The target is a monooxygenase from Paracoccaceae, possibly a single domain of it.

Target sequence: MNSPHFAGVLAKPVKAFVYAEMQVSVPFENAPWRDRNPVLKTQPGLLAKTWLSGLRTNTLGGFYAFDSVETAWAYALDVVPKTAIAVQAAPYTRVFNASQSEEANRYSNSPYFD

Starting antibody Fv, with heavy (HC) and light (LC) chains each numbered sequentially: VH: QVQLQESGPGLVKPSETLSLTCTVSGGSVSSRLYFWGWIRQPPGKGLEWIGSIVYRLPPDYNPSLKSRVTISVDTSKNQFSLKMNSMTAADTAVYYCARQQFLVQEGGEFRYYNVFAYWGQGTLVTVSS VL: QSALTQPPSVSGAPGQRVAISCTGSSADIGGGNSFHWYQQLPRTAPKLLIYGGSNRPSGVPDRFSGSQSGTSASLVITGLQPEDEADYFCQSYDIFTFISVFGTGTKVTVL

Predicted structure:
């Protein structure tokens, strides 16, 4: 990838986002992204995950782009709670419509809309 | 203290469906702190995980068995159940139910040890013509 | 689903040390990066013996110890006793796929 070019291209138009975090005290250098990312490649409808590490909040999570509202809700309702149980952490989850905000996000140069 | 007890037929004909239940006492199948699992052991052989369920979430299944297994919860009887279609002689085994739960290591970096801590006594299922 | 590989049997005299290996591939191990061990006495259900590679639940004697590195784990029994004659199974759990995999099992014989 050449300098200063941002190449955050999604394979399909984004239709929904999920924000999800777990209440865990794991520094990102110990975060299990190497094990998690291959599993995420098989997650239905998932276009991209941006990993997030909370500053002073003891949280680890992500911002997820999905190709449909249905696949976003399936992740939020089925996968996130099960992961939270498996690691015994309190989750926080929100699901967002992406299509209705497309014009605003293009205006603000969001990479998810090109 | 939680206790688990398997029940169901000891004999199943080839091609038929096995149906087993696990009755839970000293705890609740609707507790979303635990996974409720089924494991089997052919005579003289090793353990094979069949699947696990958390109340009101989709079950997880062993990929090699997934096409013919269904696990469900009945909160009114405090039970969870296994159905396995298309039984063959290779499915002859002792079937165990178990509670899968979190264990904590004080001072550890990761605290997500999910283990089968409590087991039923097992029930032998024979598949015979 | 595959199984984690264990030797079929090991043996030792009373008071001796025996070790049991458990090996899987990266695909078999998955996420979570931990091995657990179960003891199964004859005609009984398995009982948790070691978790998280090296931790003993309350009531498990300290002659049982475990270790792990990469895709492998080891269970060691020191001061072998007649009551240790049993089958021993390792297990891994993937916290991201929620899949459990057991080992092939090892019979410990006390001579």
């Amino acid at each position: 990838m050449n300098s200063p070019h941002f190449a955050g291209v999604l394979a399909k138009p984004v239709k929904a986002f999920v924000y999800a975090e777990m209440q865990v005290s794991v520094p990102f250098e110990n975060a299990p992204w190497r094990d998690r990312n291959p599993v995420l490649k098989t997650q239905p409808g998932l276009l991209a995950k941006t990993w997030l590490s909370g500053l002073r909040t003891n949280t680890l999570g992500g911002f997820y782009a999905f190709d449909s509202v249905e696949t976003a809700w399936a992740y939020a309702l089925d996968v996130v709670p099960k992961t939270a149980i498996a690691v015994q952490a309190a989750p926080y989850t929100r699901v967002f419509n992406a299509s209705q905000s497309e014009e605003a996000n293009r205006y603000s140069n969001s990479p998810y809309f090109d | 203290q939680v206790q688990l007890q398997e029940s169901g037929p000891g004999l199943v004909k080839p091609s038929e469906t096995l149906s087993l239940t696990c009755t839970v006492s000293g705890g609740s199948v609707s507790s979303r702190l635990y996974f409720w699992g089924w494991i089997r052991q052919p005579p003289g052989k090793g353990l094979e995980w069949i699947g696990s369920i958390v109340y009101r979430l989709p079950p997880d299944y062993n990929p090699s068995l997934k096409s013919r297994v269904t696990i469900s919860v009945d909160t009114s009887k405090n039970q969870f159940s296994l159905k396995m279609n298309s039984m063959t002689a290779a499915d002859t085994a002792v079937y165990y139910c178990a509670r899968q739960q979190f264990l904590v290591q004080e001072g550890g970096e990761f605290r997500y040890y999910n283990v089968f801590a409590y087991w039923g006594q097992g029930t032998l299922v024979t598949v015979s013509s | 689903q595959s199984a984690l590989t264990q030797p079929p049997s090991v043996s030792g005299a009373p008071g001796q040390r025996v070790a049991i290996s458990c090996t899987g591939s990266s695909a078999d191990i998955g996420g979570g990066n931990s091995f657990h061990w179960y003891q199964q006495l004859p005609r009984t259900a398995p009982k948790l013996l070691i978790y998280g590679g090296s931790n003993r639940p309350s009531g498990v004697p300290d002659r049982f110890s475990g270790s792990q590195s990469g895709t492998s784990a080891s269970l060691v029994i020191t001061g072998l006793q007649p009551e240790d004659e049993a089958d021993y199974f390792c297990q891994s759990y993937d916290i991201f796929t929620f899949i459990s995999v057991f080992g092939t099992g090892t019979k410990v014989t006390v001579l």

All structures here are computer models, and the effects on binding are predicted from them rather than measured.

The first design carries HC R32Y in CDR-H1, where the arginine only grazes target Pro81 and Ile85. This mutation is predicted to leave binding about as it is. The tyrosine rests against target Ile85, as does HC Val54, but the added contact brings no clear benefit. The starting design remains the template, the best design so far and the one on which new mutations are made.

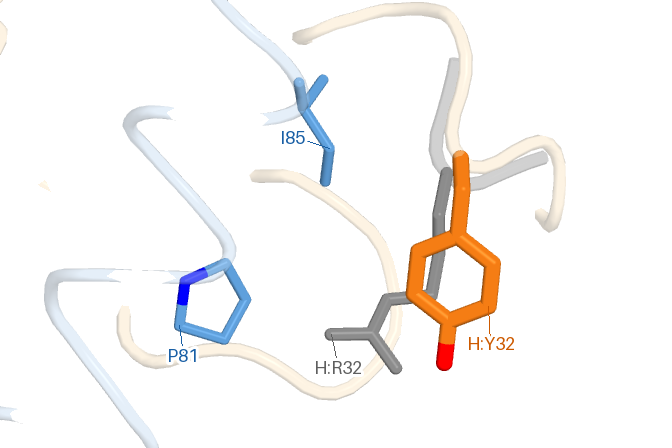
HC R32Y beside target Pro81 and Ile85, with the old side chain in gray, the new one in orange and target residues in blue. These views use one predicted model apiece and draw its polar contacts as dashes; a bond that most other predictions lack is treated as absent in the text.

The next design pairs LC G31E in CDR-L1 with LC I95L in CDR-L3. The glycine brushes target Asp35, and the isoleucine sits against target Val87. The bottom line on this pair is poorer predicted binding. Both new residues keep those contacts, while HC Phe35 loses touch with target Lys82. A glutamate near an aspartate may be repelled, or leucine may fit less well, but the two effects cannot be separated.

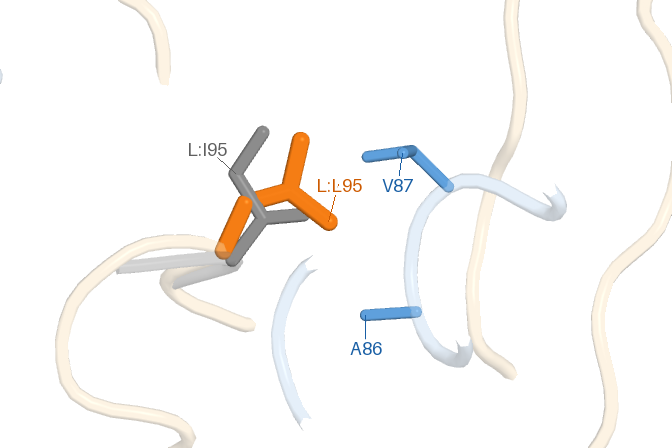
LC I95L with target Ala86 and Val87.

LC Y93K replaces a CDR-L3 tyrosine that lightly touches target Ala86. With this mutation, predicted binding goes down. The lysine finds no lasting partner on the target. The aromatic ring may help support the loop, and a charge is probably a poor substitute beside a nonpolar alanine.

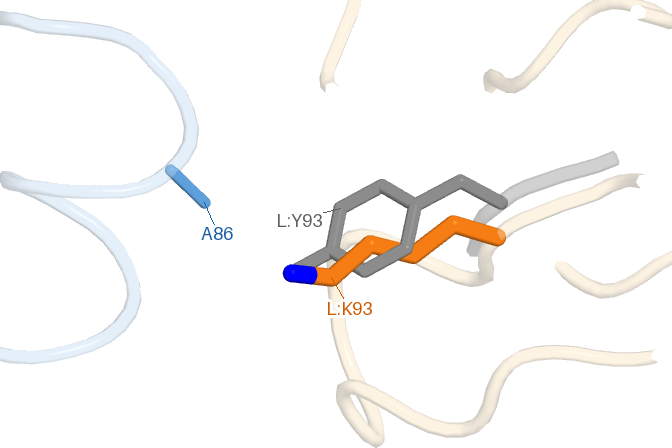
LC Y93K with target Ala86.

HC F102M and LC F96Y are tried together. HC Phe102, in CDR-H3, lies against target Gln88, while LC Phe96, in CDR-L3, covers target Pro32 and the helical residues Asp35, Arg36 and Val39. Next to the template, this variant is predicted to bind worse. The methionine reaches target Ala86, Val87 and Gln88. The tyrosine keeps Arg36 and picks up Thr83, but leaves Pro32, Asp35 and Val39. Its hydroxyl may be hard to accommodate where the phenylalanine sat, though the methionine could share the blame.

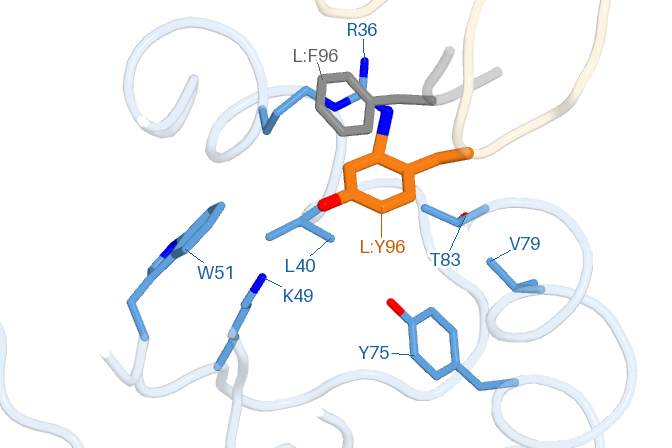
LC F96Y among target residues including Arg36, Val79 and Thr83.

Another design combines HC L57Y with LC F96M. HC Leu57, in CDR-H2, contacts target Pro81 and Lys82, and LC Phe96 occupies its patch between target Pro32 and Val39. Against the target, the pair makes for a far worse predicted binder. The model cannot place this design with confidence, so there are no reliable new contacts to explain the drop or to assign it to either mutation.

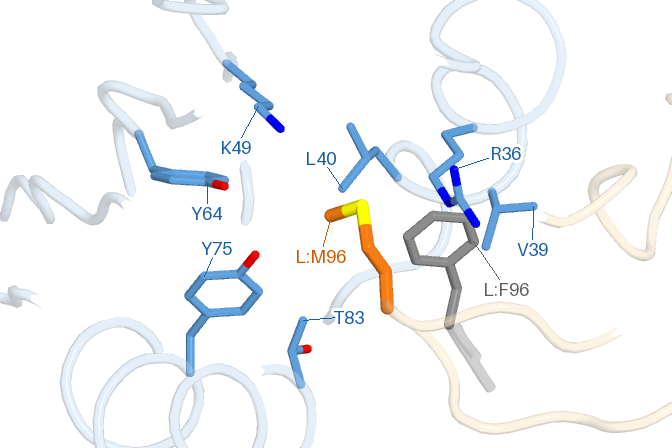
LC F96M with target residues including Arg36, Val39 and Leu40.

HC V54A in CDR-H2 comes with HC Y112D in CDR-H3. The valine just reaches target Ile85, and the tyrosine leans on target Val87. Together these mutations strengthen predicted binding. The alanine still only skims Ile85, and the aspartate has no persistent contact with the target, so the contacts do not explain the gain. Neither mutation can be credited alone, and both are carried forward in the new template.

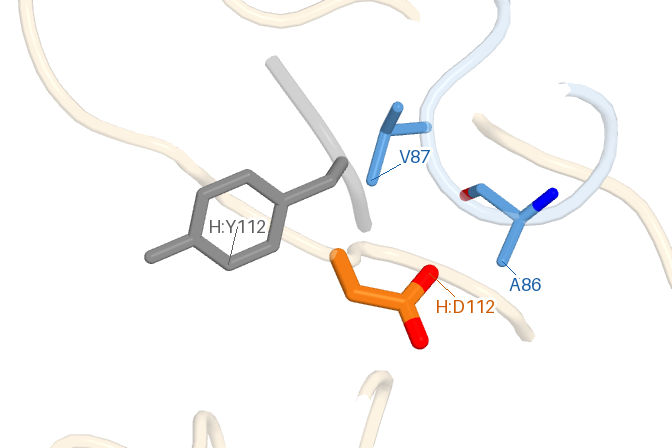
HC Y112D with target Ala86 and Val87.

HC F110P changes a CDR-H3 phenylalanine that lies across a nonpolar surface formed by target Val24, Val26, Pro32 and Leu60. The bottom line here is that predicted binding is essentially unaffected. Proline makes only glancing contact with target Val24 and Val87. The ring may contribute less than its footprint suggests, or proline may compensate by stiffening the loop. The template keeps its phenylalanine.

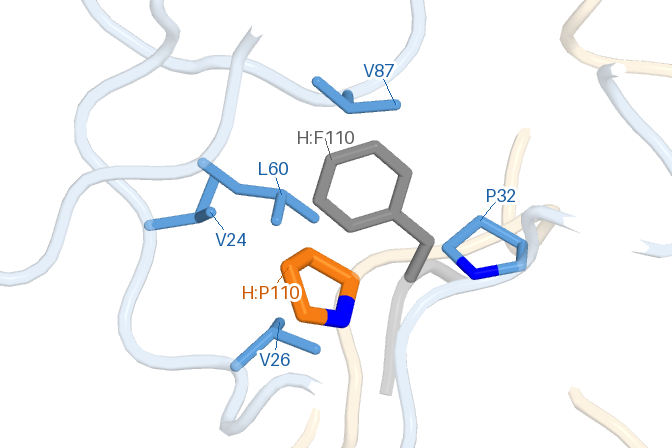
HC F110P with target Val24, Val26, Pro32, Leu60 and Val87.

HC P58S alters a CDR-H2 proline that rests on target Asp78 and forms a backbone hydrogen bond to target Lys82. With this mutation, predicted binding goes up. Serine hydrogen-bonds to both Asp78 and Lys82, through its backbone as well as its side chain. Unlike proline, it has a backbone NH and a hydroxyl, which probably suit this charged face of the helix better than a nonpolar ring does. The mutation joins the template.

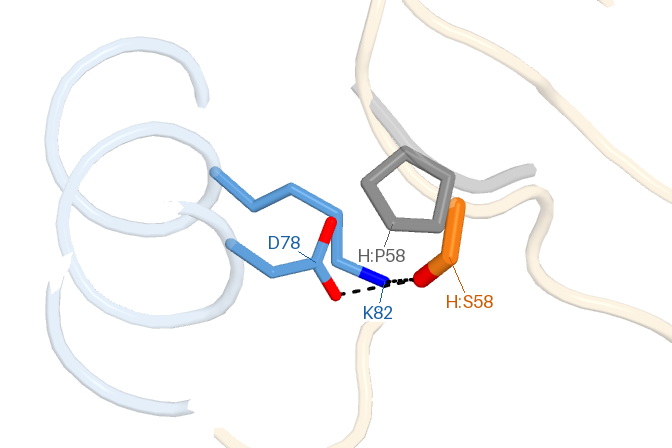
HC P58S with target Asp78 and Lys82.

HC E106R in CDR-H3 and LC G32V in CDR-L1 both replace residues with no consistent target contact. Next to the template, this variant is expected to bind better. The valine settles against target Pro32, while the arginine still has no regular partner. Elsewhere, HC Gly108 gains backbone-to-backbone hydrogen bonds with target Ser25 and Val87, and HC Asn114 closes on target Ala86. The gain may come from the added nonpolar contact, a better-seated CDR-H3, or both. The two mutations enter the template together.

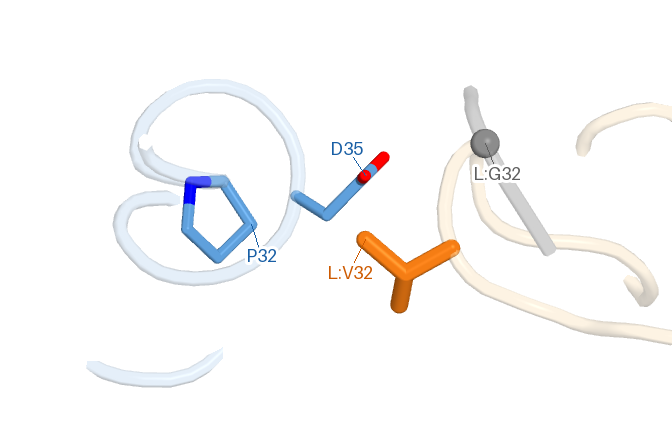
LC G32V with target Pro32 and Asp35.

LC F96R swaps the ring that covers target Pro32, Asp35, Arg36 and Val39 for a long, positively charged side chain. Against the target, this makes for a far worse binder in the prediction. Arginine retains only Asp35 and Arg36. LC Phe98 gains target Val79, but HC Gly108 loses its hydrogen bonds and HC Phe110 loses contact with target Met22. The likely costs are the lost nonpolar fit and a like charge beside target Arg36, with effects that spread to the heavy chain.

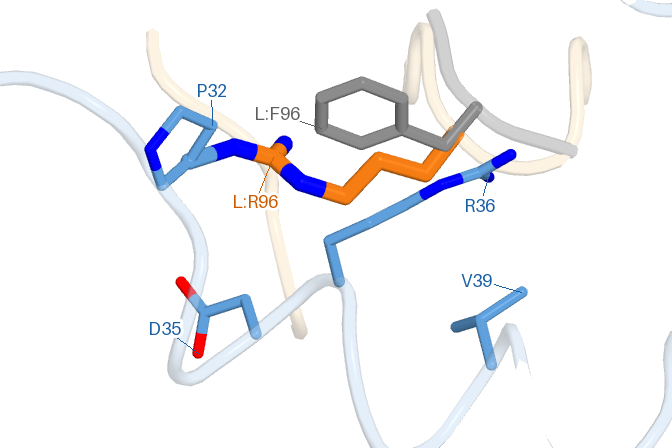
LC F96R with target Pro32, Asp35, Arg36 and Val39.

HC L33Q replaces a CDR-H1 leucine in marginal contact with target Ile85 and Gln88. The mutation leaves computed binding much as it is. The new residue makes a backbone hydrogen bond to target Gln88, which probably adds little at the rim of the site, where water can compete. It is not carried forward.

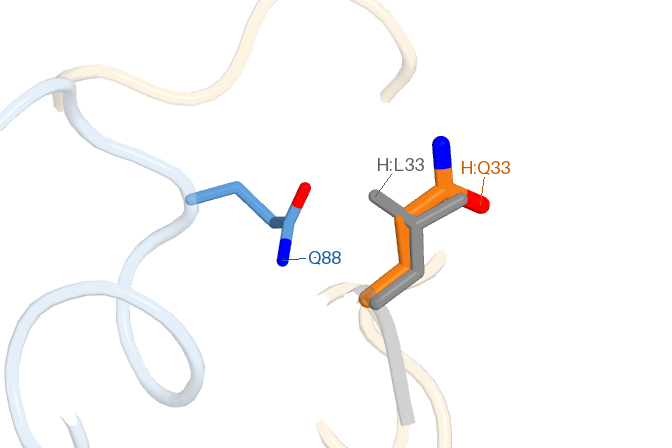
HC L33Q with target Gln88.

LC I95L and LC F96Y now appear in one design. In the template, LC Ile95 contacts target Ala86 and Val87, and LC Phe96 contacts target Pro32, Asp35, Arg36 and Val39. The bottom line is much poorer predicted binding. Leucine keeps only a faint touch on Val87, while tyrosine adds a backbone hydrogen bond to Arg36 but gives up Asp35. HC Gly108 loses its bond to target Val87, and HC Asn114 and LC Phe98 no longer press on Ala86. Both mutations are chemically conservative, so this stretch of CDR-L3 seems to depend on exact shape, although neither is tested alone.

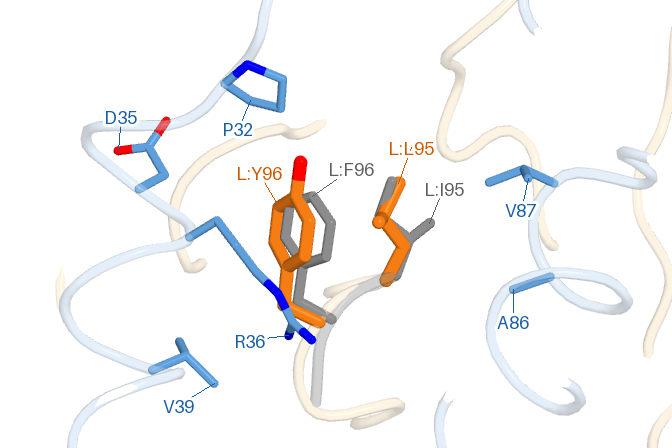
LC F96Y and LC I95L with target Pro32, Asp35, Arg36, Val39, Ala86 and Val87.

HC L33F is paired with HC D60Y. The leucine skims target Ile85 and Gln88, and the CDR-H2 aspartate forms a salt bridge with target Lys82. With this pair, predicted binding goes down sharply. HC Phe33 makes a backbone hydrogen bond to Gln88, and HC Tyr60 still touches Lys82 but cannot pair with its charge. Since HC position 33 tolerates glutamine, the lost salt bridge is the likelier cause, though a cost from the phenylalanine is not excluded.

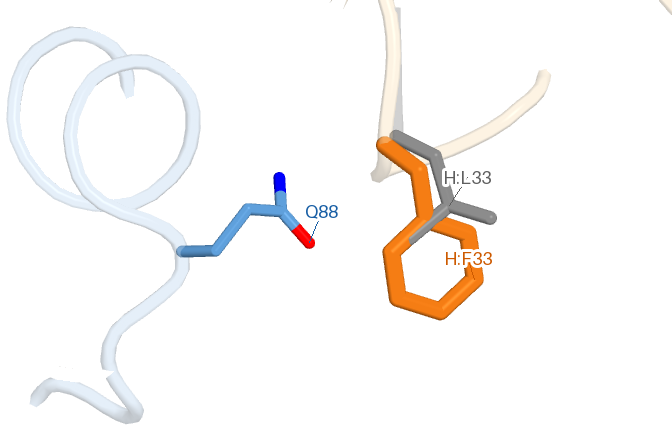
HC L33F with target Gln88.

HC F35W in CDR-H1 and LC F98Y in CDR-L3 enlarge two rings that meet the same target helix. HC Phe35 contacts target Lys82, Ile85 and Ala86, and LC Phe98 contacts target Lys82, Thr83 and Ala86. Next to the template, the variant is modelled as binding worse. The tyrosine hydrogen-bonds to target Thr83 and the backbone of Val79, and HC Gly108 gains a backbone bond with target Gln88. However, both rings leave Ala86, HC Asp60 sits less closely against Lys82, HC Phe110 loses target Met22, and LC Gly31 loses a backbone bond to target Asp35. The new hydrogen bonds apparently do not repay the disturbed fit.

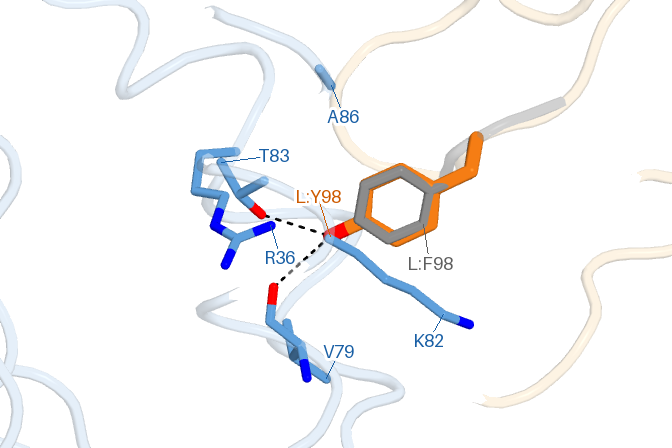
LC F98Y with target Arg36, Val79, Lys82, Thr83 and Ala86.

HC F110L shrinks the side chain that, in this template, spans target Met22, Val24, Pro32, Leu60 and Val87. Against the target, it makes for a roughly unchanged predicted binder. Leucine keeps just Pro32 and Val87. The hydrogen bonds from HC Gly108 to target Val87 and from LC Gly31 to target Asp35 disappear, as does the close fit of HC Asn114 on target Ala86. As with proline, the broad contact of the ring appears dispensable. The template stays the same.

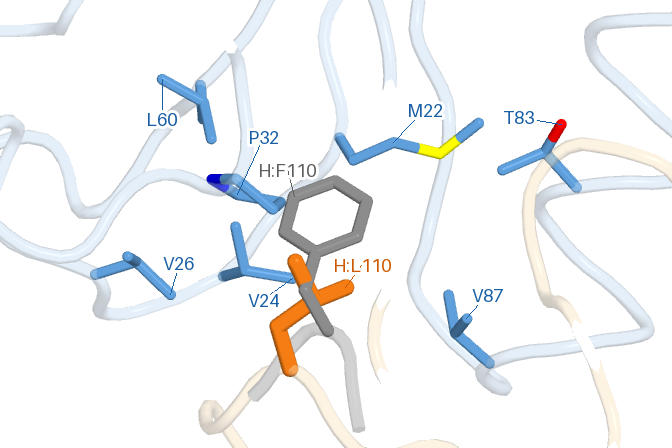
HC F110L with target residues including Met22, Val24, Pro32, Leu60 and Val87.

LC F96L puts a smaller nonpolar side chain in place of the ring on target Pro32, Asp35, Arg36 and Val39. The mutation greatly weakens predicted binding. Like arginine, leucine holds Asp35 and Arg36 but misses Pro32 and Val39. HC Gly108 also loses its bond to target Val87, and HC Phe110 leaves target Met22 and Leu60. Hydrophobicity alone seems insufficient here, and the size and flat shape of phenylalanine probably matter.

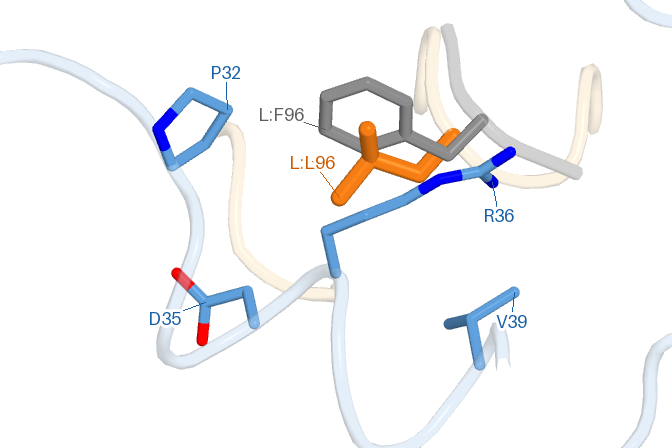
LC F96L with target Pro32, Asp35, Arg36 and Val39.

HC L33V is combined with HC F110L. HC Leu33 lies at the fringe of target Ile85 and Gln88, and HC Phe110 covers target Met22, Val24, Pro32, Leu60 and Val87. The bottom line is little change in predicted binding. The valine rests on Gln88, and the new leucine contacts target Val26, Pro32 and Val87, with the same losses elsewhere as for HC F110L alone. Both positions appear tolerant, and neither mutation is kept.

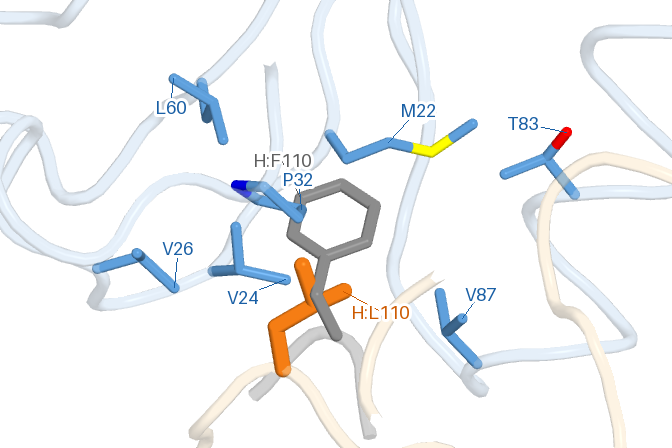
HC F110L with target residues including Val26, Pro32 and Val87.

The best design overall carries HC V54A, HC P58S, HC E106R, HC Y112D and LC G32V. It has a confidently modelled interface and is predicted to bind far better than the starting design.

Final sequence: VH: QVQLQESGPGLVKPSETLSLTCTVSGGSVSSRLYFWGWIRQPPGKGLEWIGSIAYRLSPDYNPSLKSRVTISVDTSKNQFSLKMNSMTAADTAVYYCARQQFLVQRGGEFRDYNVFAYWGQGTLVTVSS VL: QSALTQPPSVSGAPGQRVAISCTGSSADIGGVNSFHWYQQLPRTAPKLLIYGGSNRPSGVPDRFSGSQSGTSASLVITGLQPEDEADYFCQSYDIFTFISVFGTGTKVTVL

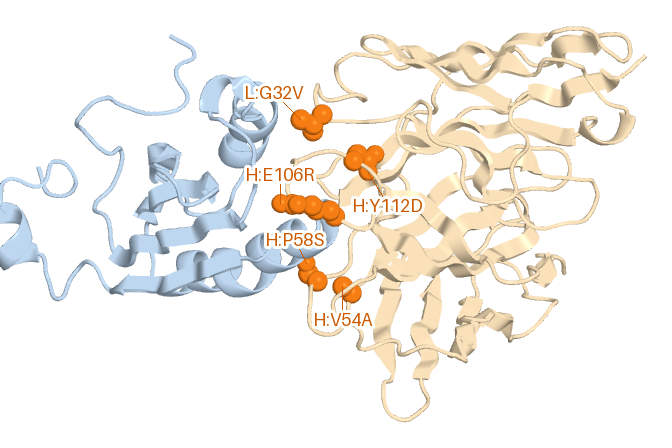
The whole final complex, with the target in pale blue, the binder in pale orange and the side chains that differ from the start as orange spheres.

The predictions favor a binder that fits closely against two helical parts of this target. At target Asp35, Arg36 and Val39, with nearby Pro32, they favor phenylalanine at LC 96. Arginine and leucine each carry a large predicted cost there, and every design with tyrosine or methionine also falls behind, although those include a second mutation.

Along target Asp78 to Val87, the charged end is best met by small polar residues: serine at HC 58 for hydrogen bonds and, probably, aspartate at HC 60 for the salt bridge to Lys82. The nonpolar surface of this stretch is covered by HC Phe35, HC Leu57, HC Phe102, LC Tyr93, LC Ile95 and LC Phe98. The predictions favor keeping these shapes, and avoiding lysine at LC 93 or extra bulk on the rings, though most of that evidence comes from paired mutations.

Alanine at HC 54 with aspartate at HC 112 is favored as a pair, as is arginine at HC 106 with a valine at LC 32 that reaches target Pro32. HC 32, HC 33 and HC 110 leave the most room for variation, with little predicted effect from tyrosine at the first, glutamine or valine at the second, and proline or leucine at the third.